The target is small ribosomal subunit protein bS20 from Chelativorans sp.

Target sequence: MANTTSAKKAVRKIARRTAINKTRRSRVRTYVRKVEEAIASGDKGAAEAALKAAQPELMRAATRGVLHKNTAARKVSRLARRVKTLNA

Starting nanobody, numbered sequentially rather than by an antibody scheme: QVQLQESGGGLVQPGSSLRLSCAASGFLFFFYSMAWVRQAPGKGPEWVSSIDEDGGRIWYATSVKGRFSISRDNPSKTLYLQMNSLRPEDSAVYYCARLFFDPYGGEEDYRGQGTQVTVSS

In silico complex, binder last:
């Protein structure tokens, strides 16, 4: 039977999960930002390297439920297309 | 640096229309989903509408569906909200928001300064 102790335990679990998701979200943003910065610099080699590092992080985030798998796939595809056209 | 600048708000009568604009700069606009979020005085923020990166998918809150229309123009880096059949309960500050993760508001990583919409009865 749920009681005050059970309710306090549930609140602590939600708070911990929220903090873990913040860290996971921050990590994904950092990897994507590195790709964006490399694209802005015009250095195709740097952009390719940054994308190669970011792609598995986006896919892992989707597996963890941090973002929808279709969103992750779209972000990878859009970054790859932009990187491919550098110094076209 | 990321900048989002809303415009187009004003004081209008019930039943009127307004078109809000949001000018974006400092980031790859086409890479992000965008949203409109509104906040009335003394109330929490309310998600209004979202649009994905190329405009292929669009979402509306039940309270505005059929009356509001979101759109974006990626070449000009501009997000729009066409608001028709305005009601007094639509009065709020409207914010343009950038989304990375979910198509809904509340998880935006940037929002603008807002534009005031007042629908006077």
């Amino acid at each position: 039977m749920a009681n005050t102790t059970s309710a306090k335990k549930a609140v602590r679990k939600i708070a911990r999960r929220t903090a873990i998701n913040k860290t996971r979200r921050s990590r994904v943003r950092t990897y994507v930002r590195k790709v964006e910065e490399a694209i802005a610099s015009g250095d195709k080699g740097a952009a390719e390297a940054a994308l190669k590092a970011a792609q598995p992080e986006l896919m892992r985030a989707a597996t963890r439920g941090v973002l929808h798998k279709n969103t992750a796939a779209r972000k990878v595809s859009r970054l790859a297309r932009r990187v491919k056209t550098l110094n076209a | 640096q990321v900048q989002l600048q809303e415009s187009g708000g004003g004081l209008v009568q019930p039943g009127s229309s307004l078109r809000l604009s949001c000018a974006a700069s400092g980031f790859l606009f086409f890479f992000y989903s965008m949203a409109w979020v509104r906040q009335a005085p003394g109330k929490g923020p309310e998600w209004v509408s979202s649009i994905d990166e190329d405009g292929g998918r669009i979402w509306y809150a039940t309270s505005v569906k059929g009356r509001f229309s979101i759109s974006r123009d990626n070449p000009s880096k501009t997000l729009y909200l066409q608001m028709n059949s305005l009601r007094p309960e639509d009065s709020a500050v409207y914010y343009c928001a950038r989304l990375f993760f979910d198509p809904y508001g509340g998880e935006e990583d940037y929002r603008g300064q807002g534009t005031q919409v007042t629908v006077s009865s």

Every structure and binding outcome described here is a computational prediction, not a measurement.

The first mutant changes the nanobody from L to T at position 28 and from D to L at position 102, and computed binding goes down sharply. In CDR1, L28 rests against target E36, whereas D102 in CDR3 has no steady partner. The mutant cannot be placed reliably on the target, and neither mutation can be singled out. The starting design remains the running best.

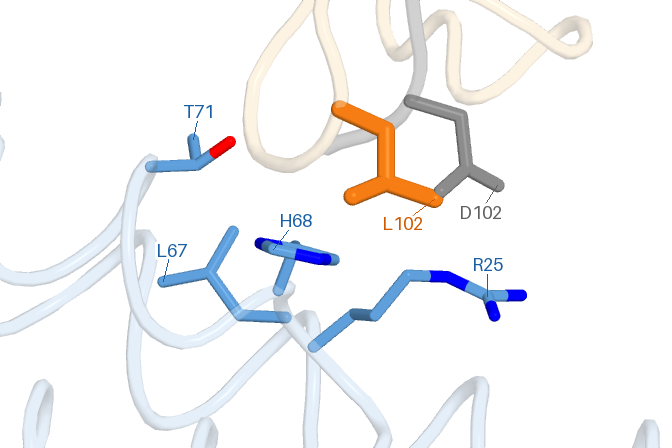
D to L at position 102, with the old side chain in gray, the new in orange, and target R25, L67, H68 and T71 in blue. Dashes in these pictures mark polar contacts in a single prediction; the text goes by what most predictions agree on, which may be fewer bonds.

Combining F to H at position 31 with F to Y at position 101 gives a much poorer predicted binder. F31 in CDR1 lies against target V32, K75 and L79, and F101 in CDR3 against target R25, V28, R29 and V66. Both replacements add polarity at largely nonpolar contacts, which may explain why no dependable pose emerges.

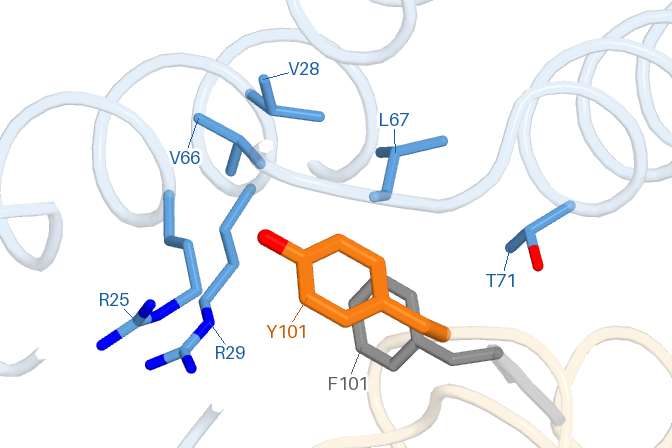
F to Y at position 101, with target R25, V28, R29 and V66.

With E to R at position 53 and F to S at position 101, the nanobody is expected to be a far weaker binder. Its placement is uncertain, but arginine would reverse the charge of a CDR2 residue that forms a salt bridge with target R74, and serine cannot fill the space of the F101 ring.

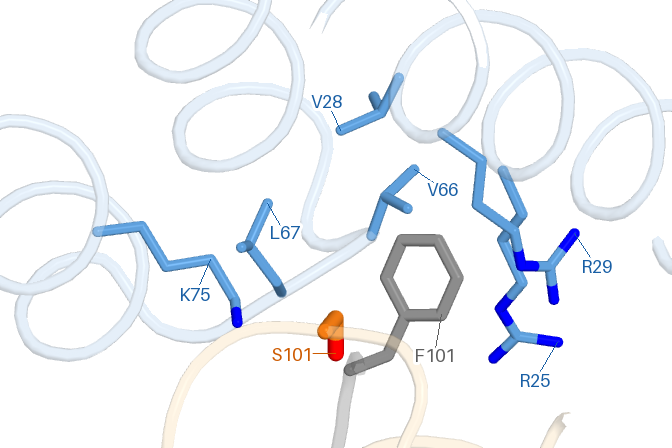
F to S at position 101, laid onto the earlier pose beside target R25, V28, R29 and V66.

For R to Q at position 57 together with F to E at position 101, computed binding falls steeply. Glutamine removes a positive CDR2 charge near target R74, but any relief is probably outweighed by putting a carboxylate where F101 meets two target valines. No convincing complex is predicted.

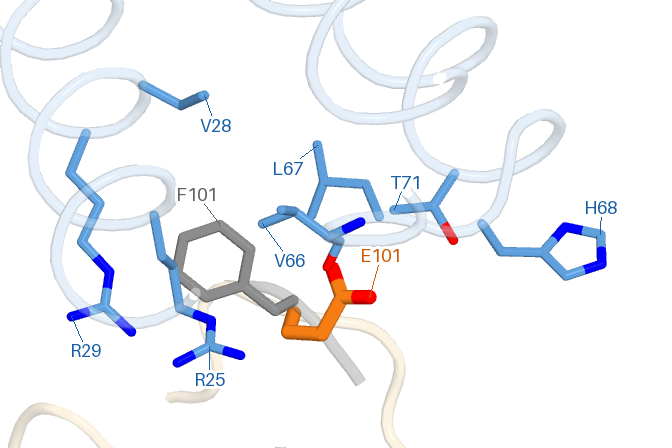
F to E at position 101, with target R25, V28, R29 and V66.

The mutant carrying F to G at position 101 and D to Q at position 109 is a far poorer predicted binder. Its pose is unresolved. Since D109 in CDR3 only grazes target R29, losing the whole F101 side chain is the likelier cause.

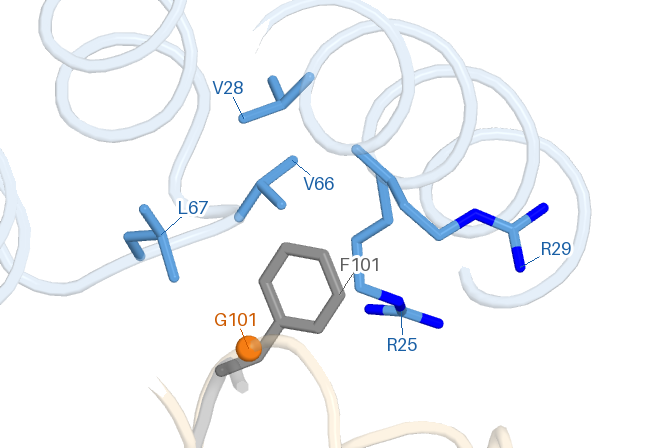
F to G at position 101, with target R25, V28, R29, V66 and L67.

When L to D at position 28 accompanies F to D at position 101, computed binding goes down. The new contacts cannot be established, although in the original pose one aspartate would face the like charge of target E36 and the other would replace a broad hydrophobic contact.

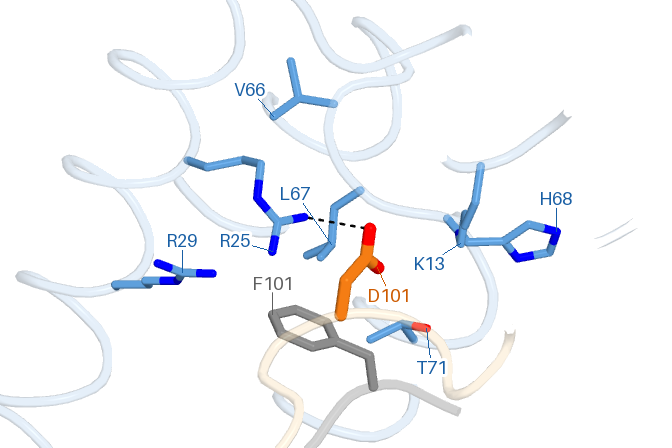
F to D at position 101, with target R25, R29, V66 and L67.

Pairing F to L at position 31 with D to W at position 109 yields a poorer predicted binder. Leucine offers less surface to target V32, K75 and L79, while tryptophan adds bulk near target R29. The mutant has no trustworthy pose, and either mutation could be responsible.

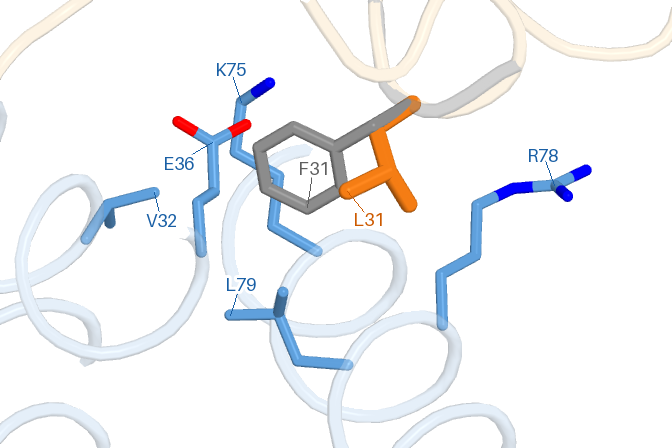
F to L at position 31, laid onto the earlier pose beside target V32, E36, K75 and L79.

With D to R at position 52 and F to M at position 100, computed binding goes up. In CDR2, D52 has no steady contact, whereas R52 lies against target R74 despite their like charges. In CDR3, M100 keeps the ring's contacts with target V28, R29 and V32 but not K75. Elsewhere, binder L28 and F30 gain backbone hydrogen bonds to target E36 and R78, respectively. Binder R57 no longer sits near R74, and binder D54 loses its salt bridge to R78. The benefit may come from this wider adjustment, and both mutations enter the running best.

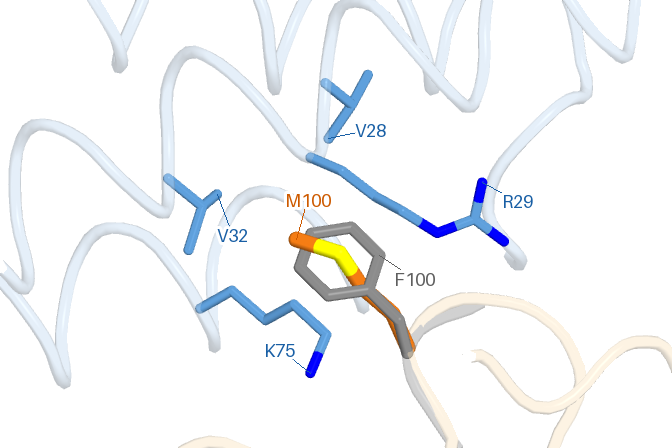
F to M at position 100, with target V28, R29, V32 and K75.

A mutant with M to F at position 100 and F to L at position 101 is expected to be a weaker binder than this running best. The pose shifts, and F100 touches target R25 rather than V32. L101 retains target R25 and L67 but loses V28, R29 and V66, suggesting that leucine is too small to span this patch.

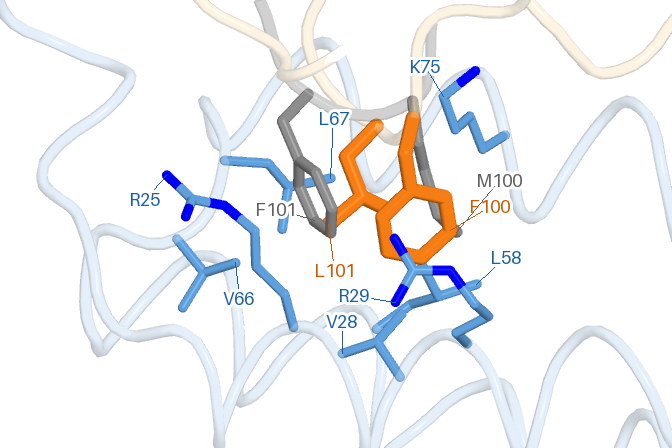
M to F at position 100 and F to L at position 101, with the old binder laid onto the new pose beside target R25, V28, R29 and L67.

After M to Y at position 100 and E to Q at position 107, computed binding drops markedly. No pose is well supported. Tyrosine may bring a poorly accommodated hydroxyl toward target V28 and V32, and glutamine cannot sustain the salt bridge from E107 in CDR3 to target R25.

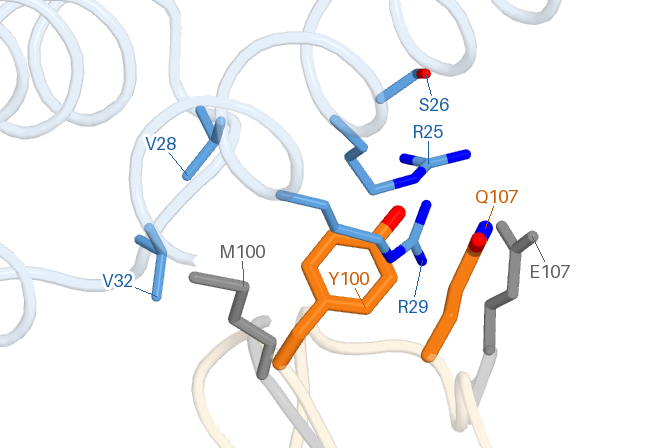
M to Y at position 100 and E to Q at position 107, laid onto the earlier pose beside target R25, V28, R29 and V32.

Introducing M to E at position 100 and D to H at position 109 makes a much poorer predicted binder. The geometry is uncertain, but glutamate would put a charge against the target valines, and histidine would give up the salt bridge that D109 makes with target R29 in the running best.

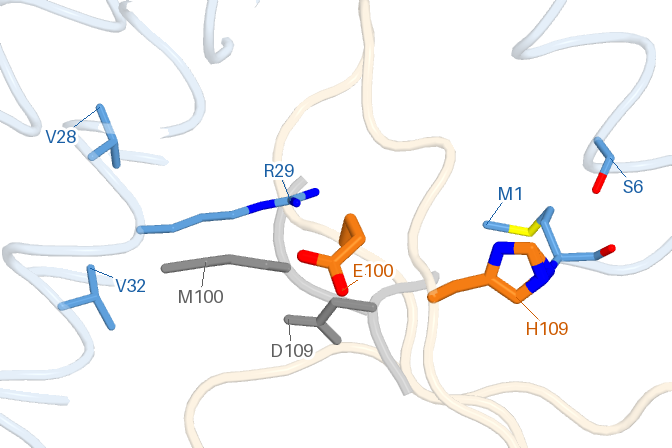
M to E at position 100 and D to H at position 109, with target V28, R29 and V32.

The combination of F to T at position 30 and F to L at position 31 is a better predicted binder. F30 contacts target R78 and R82, whereas T30 only brushes R78. L31 exchanges target V32 for E36, keeping L79 and both the packing and the backbone hydrogen bond with K75. Binder D54 regains its salt bridge to R78 and binder M100 reaches K75, although binder D109 loses its bridge to R29. Smaller CDR1 side chains may let the other loops settle more closely. Both mutations are carried forward, and the earlier decline with L31 suggests that its value depends on the surrounding sequence.

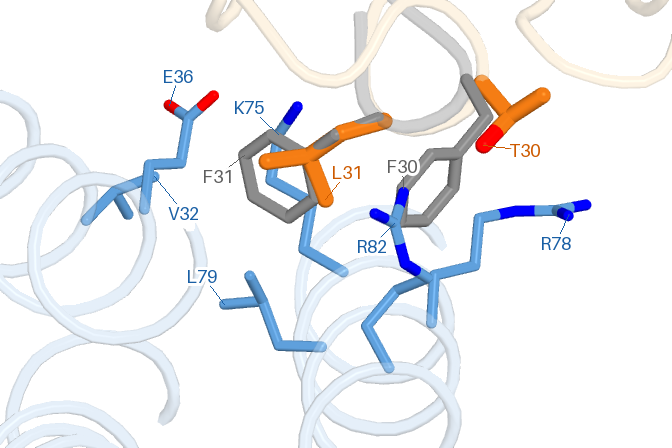
F to T at position 30 and F to L at position 31, with target E36, K75, R78, L79 and R82.

With F to H at position 27 and Y to N at position 32, the nanobody is expected to be a much weaker binder. Within CDR1, F27 scarcely reaches target E36, while Y32 both lies against it and hydrogen bonds to it. Asparagine is probably too short to do the same, though no reliable pose is available to confirm this.

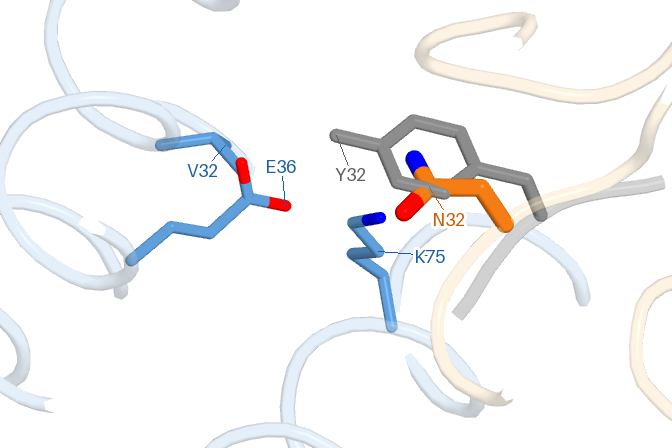
Y to N at position 32, with target V32, E36 and K75.

Restoring two starting residues, by L to F at position 31 and R to D at position 52, sends computed binding down sharply. F31 returns from target E36 to V32, and D52 only skims target R74. Target K75 gains a salt bridge with binder E53 but loses contact with binder M100. These modest differences do not readily explain so large a decline.

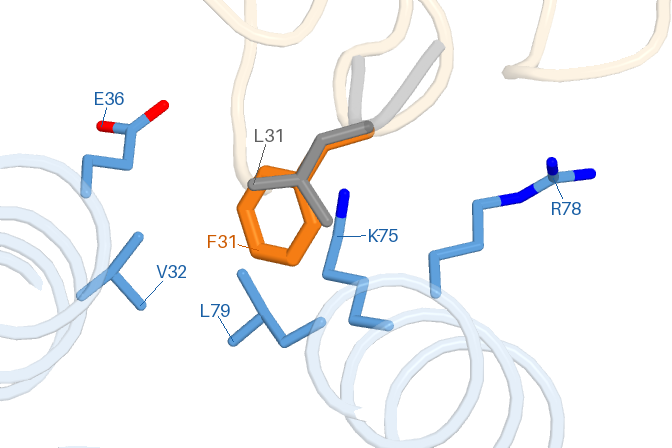
L to F at position 31, with target V32, E36, K75 and L79.

For Y to F at position 32 with M to F at position 100, computed binding is essentially unchanged. F32 still rests on target E36 without the hydrogen bond, F100 adds target V28, and binder D102 gains a hydrogen bond to the backbone of target H68. Gains and losses may cancel, and neither mutation is retained.

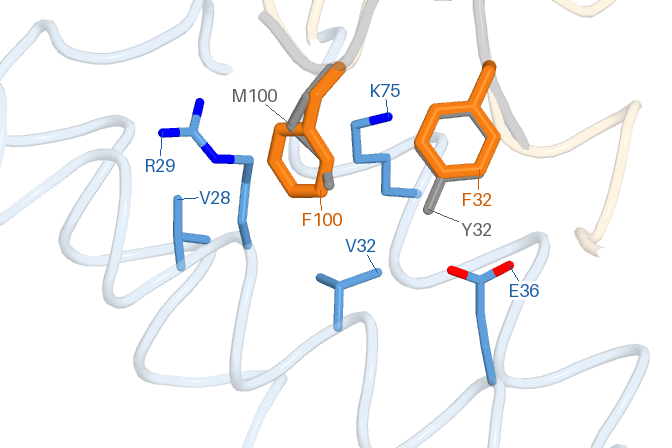
Y to F at position 32 and M to F at position 100, with target V28, V32, E36 and K75.

The mutant with M to F at position 100 and G to K at position 105 is expected to be a stronger binder. F100 adds target V28 to methionine's contacts with R29, V32 and K75, this time with binder Y32 intact. Position 105 in CDR3 has no steady contact before or after, so any contribution from lysine is unexplained. Both mutations are kept.

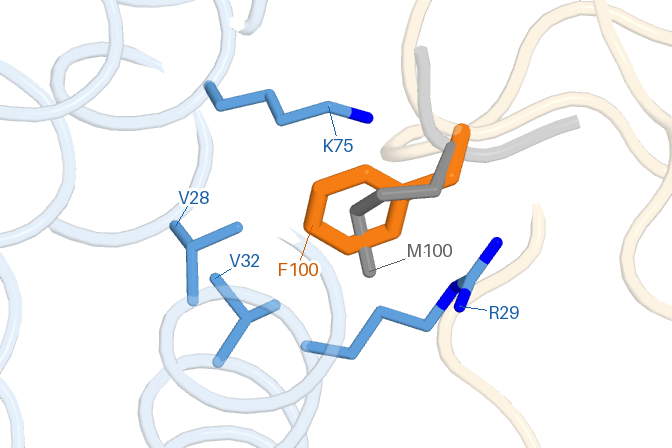
M to F at position 100, with target V28, R29, V32 and K75.

This mutant is the best overall and a far better predicted binder than the start, with a confidently modelled interface. It differs from the start by T30, L31, R52 and K105, as position 100 has returned to phenylalanine.

Final sequence: QVQLQESGGGLVQPGSSLRLSCAASGFLFTLYSMAWVRQAPGKGPEWVSSIREDGGRIWYATSVKGRFSISRDNPSKTLYLQMNSLRPEDSAVYYCARLFFDPYKGEEDYRGQGTQVTVSS

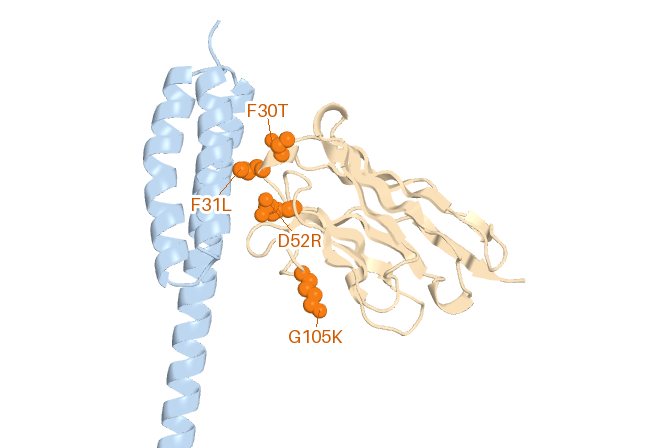
The final complex, with the target in pale blue, the binder in pale orange and side chains that differ from the start as orange spheres.

Against this target, the predictions favor a hydrophobic CDR3 pair covering target V28, V32, V66 and L67 and the neighboring basic side chains. Phenylalanine is preferred at binder position 101, where every replacement tried, always alongside a second mutation, accompanies lower computed binding. Position 100 accepts phenylalanine or methionine. In CDR1, the favored arrangement has L28 and an aromatic residue at position 32 against target E36, with the smaller T30 and L31 taken together. Acidic binder residues at positions 53, 54 and 107 pair with target R74, R78 and R25, respectively, although binder R52 shows that a like charge can be accommodated. The predictions argue against small, polar or charged residues at position 101, and less firmly against tyrosine or glutamate at position 100 and a short polar residue at position 32.